Student: Which surface does this 83-residue minibinder cover on its target, the Streptomyces Activator of Hsp90 ATPase homologue 1/2-like C-terminal domain-containing protein?

Target: MTDTTQLNELTVTRTLDAPRASVYRAWTDPERFAQWWGPVGFSTDPSTVNLDVRVGGAWSATMAAEGIGEFPFTGVYREVVENERLVFTLVDPKDENIAERAARGEAEELTTVTFADRDGGTELTFHQAGQFDDEKAEEVKGGWNSFFDSLGAYLANA

Starting binder: NVDSMERELTIDGVKVRIVIKGGILRLRVKDTEGKVANITVDVDEPEEALRELYRQLPDIARGVMYIIVMAVLDLARQYKLAQ

Modelled complex:
């Protein structure tokens, strides 16, 4: 990959064997969200999951694995289109520079999830804007694929 | 089929190398103070490498550890899918 094609963004696309409404609900219902959030081998304590799924609503969750640590996530929903699209911020709540960066006028780093019907299942498209170099972007994409393996496993058993 | 896979990255001064060959995952991490962890696990249990890494190098920053977790799990996943 050459430098002229480098973007501060990534996209992951997955086909999931579940109806679009079911996949959307796995992202928006806190009890369902807690069952899959995290890469394979991690778990999310339901008591850490808070999803106020509306424009301006906050969300948070903490995934963990024994002996590895806890990884908290927080954000705010910027778009909510039922069964079609979610747009939200996704940050480490312990990042002390969030307010400082906003004060400098830096654009929000948005995550967009879209849900489209595909042959009786769902095509999930996950797009994330952020300040990644190429190496970090590849690792982050790989990690999201593992999250979506967990999602696929949850949906297959739900 | 793929005989081996490897990945190298440097994250905020922490150097990481992951090599998977013959179903064996080797993880080498050198932290910013020069301490080194060399870890070997079965590719089917990559989380064990991450647990041992945290045990040996517990002071790695959370953001860096997150990227290492993502990299190790992704490469193990890719290796198994290529078999």
């Amino acid at each position: 990959m050459t430098d002229t094609t480098q973007l501060n963004e990534l996209t992951v696309t997955r086909t999931l064997d579940a109806p679009r409404a079911s996949v959307y609900r796995a992202w928006t219902d806190p009890e369902r969200f807690a069952q899959w959030w995290g890469p394979v081998g991690f778990s999310t304590d339901p008591s850490t999951v808070n999803l106020d799924v509306r424009v301006g609503g906050a969300w948070s969750a903490t995934m963990a694995a024994e002996g590895i640590g806890e990884f908290p996530f927080t954000g705010v929903y910027r778009e909510v289109v039922e069964n079609e699209r979610l747009v939200f911020t996704l940050v480490d709540p312990k990042d002390e520079n969030i307010a400082e960066r906003a004060a400098r006028g830096e654009a929000e780093e948005l995550t967009t999830v879209t849900f489209a019907d595909r042959d009786g299942g769902t095509e999930l498209t996950f797009h994330q804007a952020g300040q990644f170099d190429d190496e970090k972007a590849e690792e982050v994409k790989g990690g999201w694929n593992s999250f979506f393996d967990s999602l696929g496993a949850y949906l297959a058993n739900a | 089929n793929v005989d081996s896979m490897e990945r190298e990255l440097t994250i905020d001064g922490v150097k990481v190398r992951i090599v998977i060959k013959g179903g064996i995952l080797r993880l080498r991490v050198k932290d910013t103070e020069g301490k080194v962890a060399n870890i070997t696990v079965d590719v089917d249990e990559p989380e064990e490498a991450l647990r041992e890494l945290y045990r040996q190098l517990p002071d790695i920053a959370r953001g860096v550890m997150y990227i290492i977790v993502m990299a190790v799990l992704d490469l193990a996943r890719q290796y198994k899918l290529a078999q």

Tutor: It covers a patch of helices, strands and loops where phenylalanines and glycines lie among charged residues. All structures and binding outcomes here are computed, with no measurements behind them.

Student: Binder Arg7, on strand 1, salt-bridges target Glu139, and Met70, on helix 2, touches target Gly143 and Phe147. What happens to binding with Arg7→Asn + Met70→Asn?

Tutor: It likely drops sharply, so the start stands. No reliable pose emerges; losing both a charge pair and a hydrophobic contact may explain that.

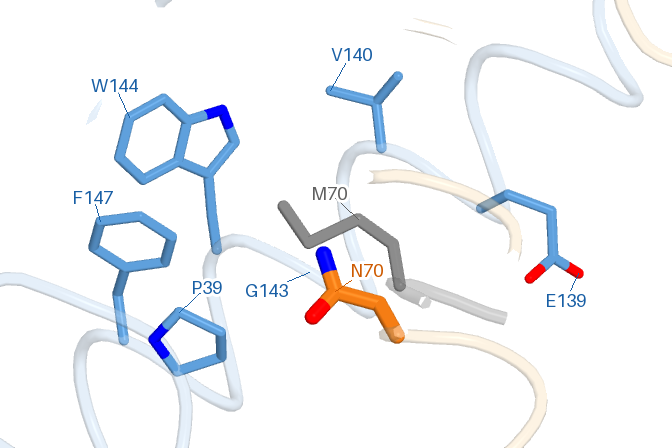
Met70→Asn near target Gly143 and Phe147, with the old side chain gray, the new orange and target residues blue. Here and below, any dashes link polar atoms that lie close in one sampled model; the text follows the consensus of the predictions, so the two can differ.

Student: Tyr54, on binder helix 1, rests against target Gly67 and Ile68. Tighter or looser after Tyr54→Lys?

Tutor: Much tighter, as predicted, making this the best design so far. Lysine only grazes those residues, while binder Glu47 shifts from target Gly41 to Ile68. The contacts don't explain the gain, though positive charge may suit this acidic neighborhood.

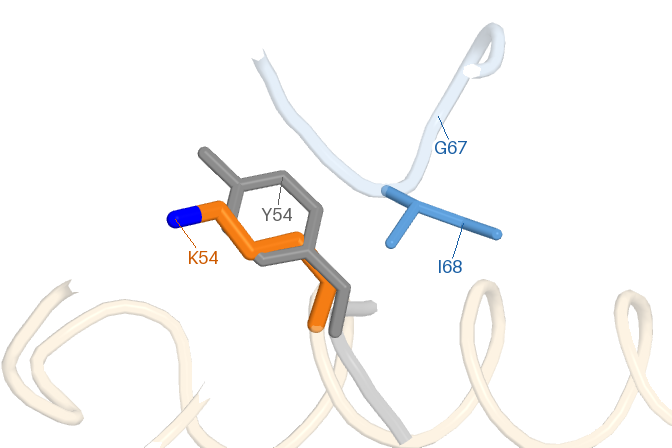
Tyr54→Lys beside target Gly67 and Ile68.

Student: Binder Arg7 and Lys54 have those contacts, and helix 2's Val69 meets target Phe42. Does Arg7→Glu + Lys54→Ile + Val69→Pro do anything?

Tutor: Yes, it greatly weakens predicted binding, leaving no dependable pose. Proline may distort the helix, and glutamate may repel target Glu139.

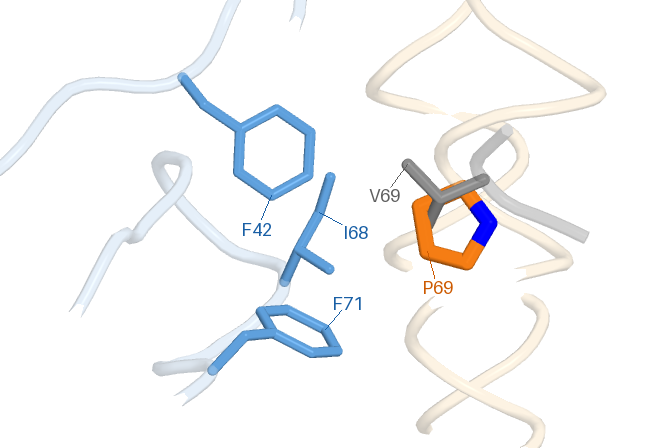
Val69→Pro near target Phe42, Ile68 and Phe71.

Student: Strand 1's Glu8 grazes target Glu135; helix 2's Tyr66 contacts target Met63, Phe71 and Phe73. How does Glu8→Leu + Tyr66→His affect affinity?

Tutor: Computed affinity decreases steeply. Both keep their partners, but the smaller, more polar histidine may suit that hydrophobic cluster poorly.

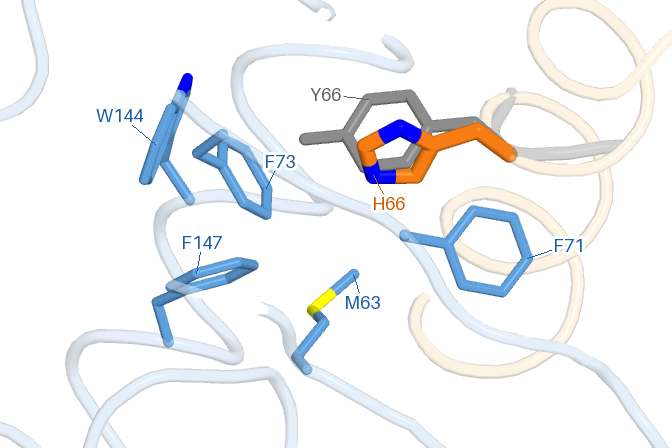
Tyr66→His among target Met63, Phe71 and Phe73.

Student: Strand 1's Ile11 leans on target Lys136, while binder loop residue Ala61 has no lasting contact. Is Ile11→Thr + Ala61→Asp a gain or a loss?

Tutor: A predicted gain, and both edits carry forward. Thr11 only brushes target Lys136, which binder Ile67 now contacts, and Asp61 finds no partner. Repacking may help, but neither edit can be credited alone.

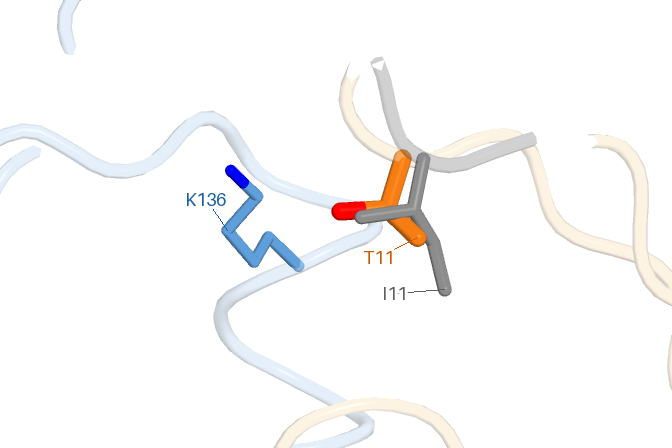
Ile11→Thr beside target Lys136.

Student: Strand 1's Leu9 touches target Glu135 and Glu139, binder Tyr66 its hydrophobic cluster, and helix 2's Leu73 target Pro39 and Phe42. What happens with Leu9→Glu + Tyr66→His + Leu73→Glu?

Tutor: Binding likely falls a long way. The pose is uncertain, but placing carboxylates against acidic and nonpolar surfaces probably contributes.

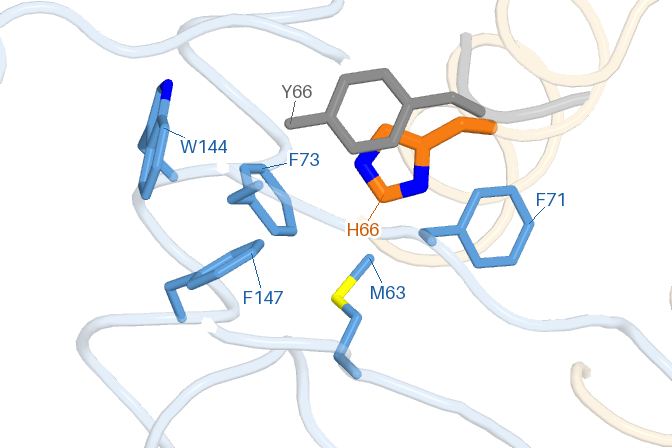
Tyr66→His laid onto the earlier design's pose, near target Met63, Phe71 and Phe73.

Student: Binder Leu9 lies against those glutamates, and Lys54 skims target Gly67 and Ile68. Tighter or looser after Leu9→Ser + Lys54→Tyr?

Tutor: Far looser in the model. Ser9 hydrogen-bonds to target Glu139, but binder Arg7 and Asp12 lose their salt bridges to target Glu139 and Lys136, suggesting a loosened strand. Tyr54 makes only faint contact and reverses a favorable edit.

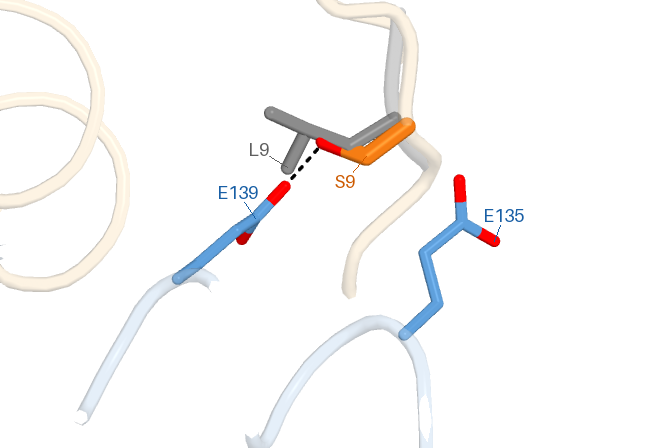
Leu9→Ser beside target Glu135 and Glu139.

Student: Helix 2's Arg62 contacts target Phe71, Pro72 and Lys94 and salt-bridges Asp92. Binder Met70 touches target Val140, Gly143 and Phe147, and Leu9 the glutamates. Does Leu9→Tyr + Arg62→Tyr + Met70→Thr change anything?

Tutor: Yes, modelled binding weakens greatly. Tyr9 keeps its partners, but Tyr62 loses target Pro72 and Asp92, and Thr70 reaches only Gly143. Lost charge and reach plausibly both matter.

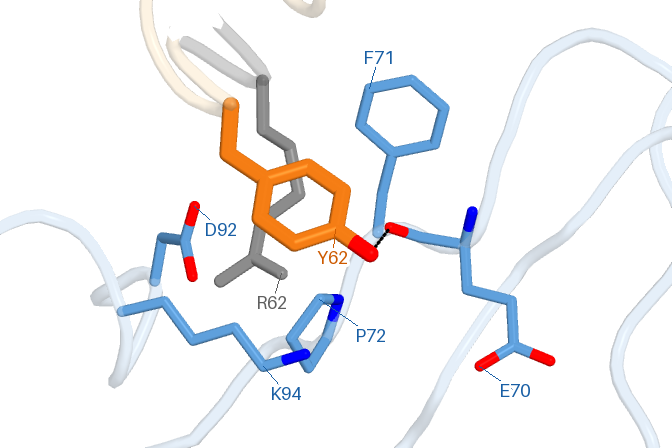
Arg62→Tyr near target Phe71, Pro72, Asp92 and Lys94.

Student: Binder Glu8 hardly reaches target Glu135. What is the effect of Glu8→Val?

Tutor: Nothing discernible in predicted affinity, so it isn't kept. Valine is equally peripheral, and binder Leu9 and Thr10 lose contacts with target Glu135, which seem dispensable.

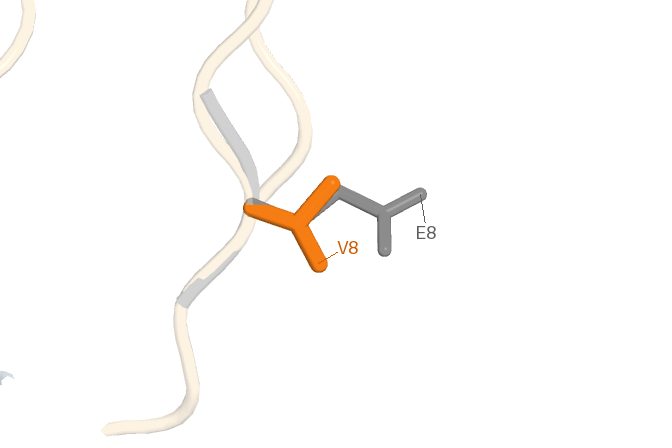
Glu8→Val, with no target residue close enough to draw.

Student: Helix 1's Glu52 has no steady target partner. Is Glu52→Gln a gain or a loss?

Tutor: Neither, by prediction, and Glu52 stays. Glutamine also makes no contact, which may be why, although binder Arg51 loses a hydrogen bond to target Glu66's backbone.

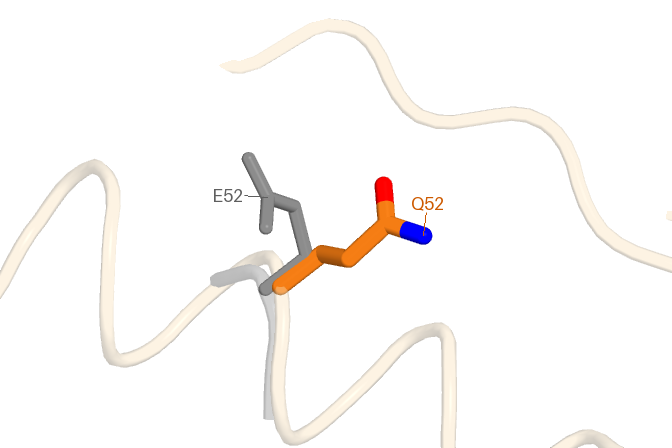
Glu52→Gln, with no target residue within drawing range.

Student: Binder Arg51 makes that bond and touches target Gly67 and Ile68. Helix 2's Arg77 meets target Asn145 and salt-bridges Asp149, while Met70 covers target Gly143 and its neighbors. What happens with Arg51→Phe + Met70→Ile + Arg77→Thr?

Tutor: Binding likely goes far down, with no trustworthy pose. Both arginines' polar contacts presumably vanish, and branched isoleucine may fit less well than flexible methionine.

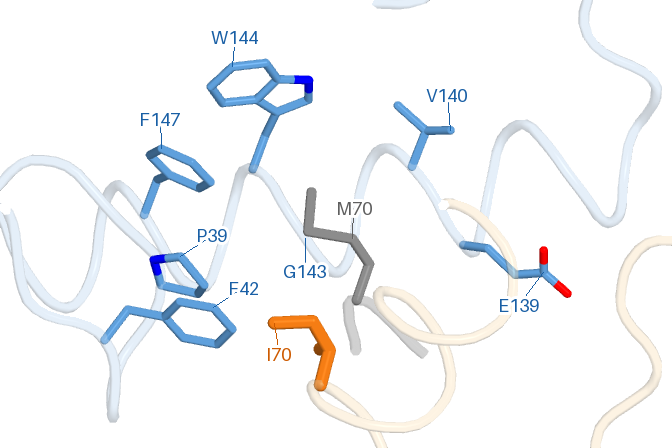
Met70→Ile near target Val140, Gly143 and Phe147.

Student: Helix 1's Glu47 touches target Ile68, binder Glu8 skims target Glu135, and Arg77 pairs with target Asp149. Tighter or looser after Glu8→Val + Glu47→Leu + Arg77→Lys?

Tutor: Tighter in the prediction, giving a new best design so far. Leu47 contacts target Gly41 and Ile68, Lys77 keeps the salt bridge, and Val8 has no steady contact. Binder Met70 trades target Phe147 for Pro39 and Glu139. Leucine's nonpolar packing may help, though it isn't isolated here.

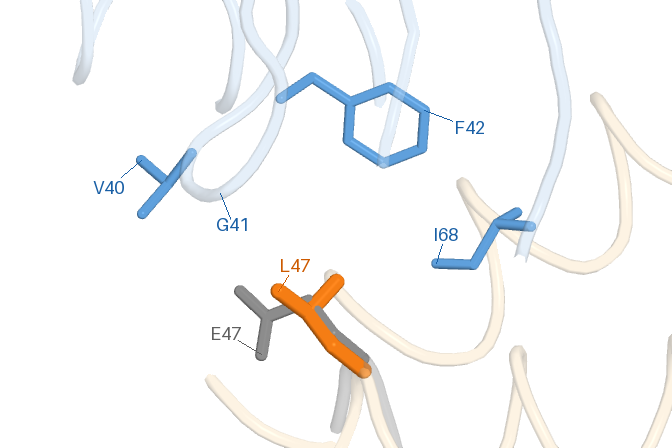
Glu47→Leu near target Gly41 and Ile68.

Student: Binder Tyr66 now rests on target Met63 and Phe71. Does Tyr66→Met do anything at all?

Tutor: Not really; it's predicted to be neutral, and tyrosine stays. Methionine keeps both contacts, suggesting that hydrophobic bulk matters more than the ring.

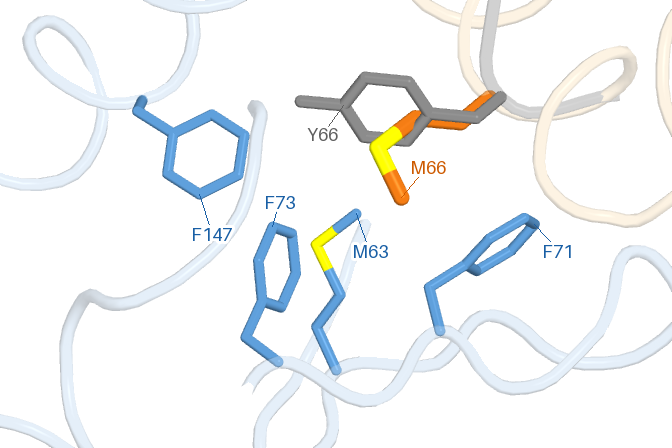
Tyr66→Met beside target Met63 and Phe71.

Student: Binder Leu47 spans target Gly41 and Ile68. How does Leu47→Asn affect affinity?

Tutor: Expected affinity decreases. Asparagine keeps Ile68 but loses Gly41, supporting the idea that a nonpolar link between them helps.

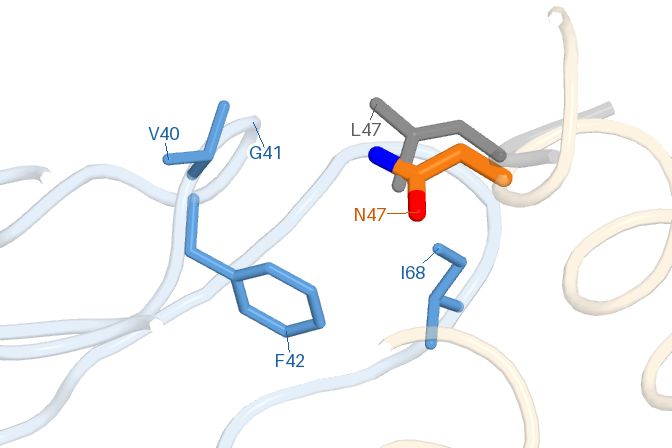
Leu47→Asn near target Gly41 and Ile68.

Student: With binder Leu47 making that link and Arg62 holding target Asp92, Phe71, Pro72 and Lys94, is Leu47→Phe + Arg62→Gln a gain or a loss?

Tutor: A predicted loss. Phe47 adds target Phe42 and Ala65. Gln62 keeps Phe71 and hydrogen-bonds to target Glu70's backbone, but the missing salt bridge may outweigh these additions.

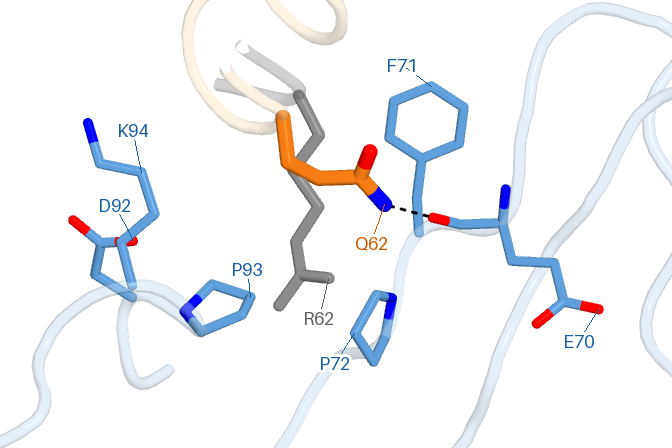
Arg62→Gln near target Glu70, Phe71 and Asp92.

Student: Binder Lys54 now sits against target Gly67 and Ile68, and Tyr66 against target Met63 and Phe71. What happens with Lys54→Glu + Tyr66→Arg?

Tutor: Binding likely drops heavily. Those contacts persist and Arg66 adds target Phe73, but binder Asp12 and Arg62 lose their salt bridges. Charge in a hydrophobic cluster, and glutamate near an acidic stretch, could both be costly.

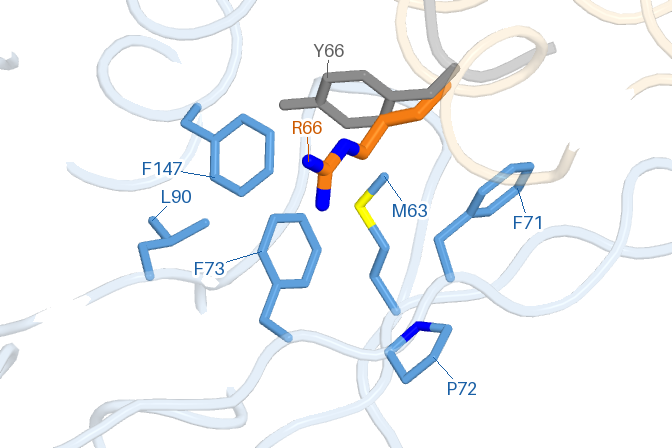
Tyr66→Arg among target Met63, Phe71 and Phe73.

Student: Binder Arg51 and Lys54 line target Glu66 to Ile68, and Lys77 pairs with target Asp149. Tighter or looser after Arg51→His + Lys54→Thr + Lys77→Ser?

Tutor: Much looser, as computed. His51 retains only target Gly67, while Thr54 and Ser77 merely brush their partners. These shorter side chains probably lack the necessary reach and charge.

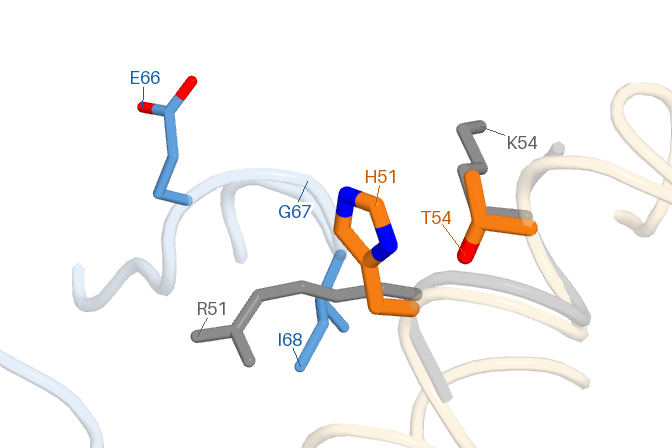
Arg51→His + Lys54→Thr beside target Glu66, Gly67 and Ile68.

Student: Which design comes out best overall?

Tutor: The one carrying Glu8→Val + Ile11→Thr + Glu47→Leu + Tyr54→Lys + Ala61→Asp + Arg77→Lys, predicted to bind far better than the start: NVDSMERVLTTDGVKVRIVIKGGILRLRVKDTEGKVANITVDVDEPLEALRELKRQLPDIDRGVMYIIVMAVLDLAKQYKLAQ

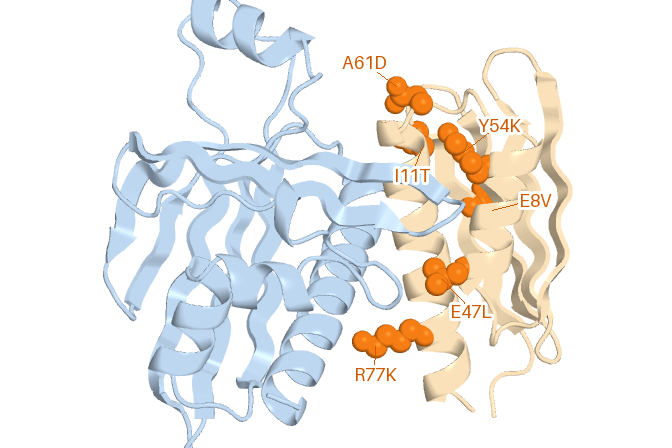
The final complex, target pale blue and binder pale orange, with side chains that differ from the start as orange spheres.

Student: What does this target want from a binder?

Tutor: The predictions favor a hydrophobic face on helix 2: tyrosine or methionine at 66 against target Met63 and Phe71, Val69 on target Phe42, Met70 over target Gly143, and Leu73 on target Pro39. On helix 1, single edits support leucine over asparagine at 47 and lysine over tyrosine at 54.

Around these, they favor keeping binder Leu9, Arg51 and the salt bridges from Arg7, Asp12, Arg62 and Lys77 to target Glu139, Lys136, Asp92 and Asp149, respectively. They disfavor polar or charged residues on the hydrophobic face, proline in helix 2, and short replacements for the basic side chains, though those warnings rest on combined edits.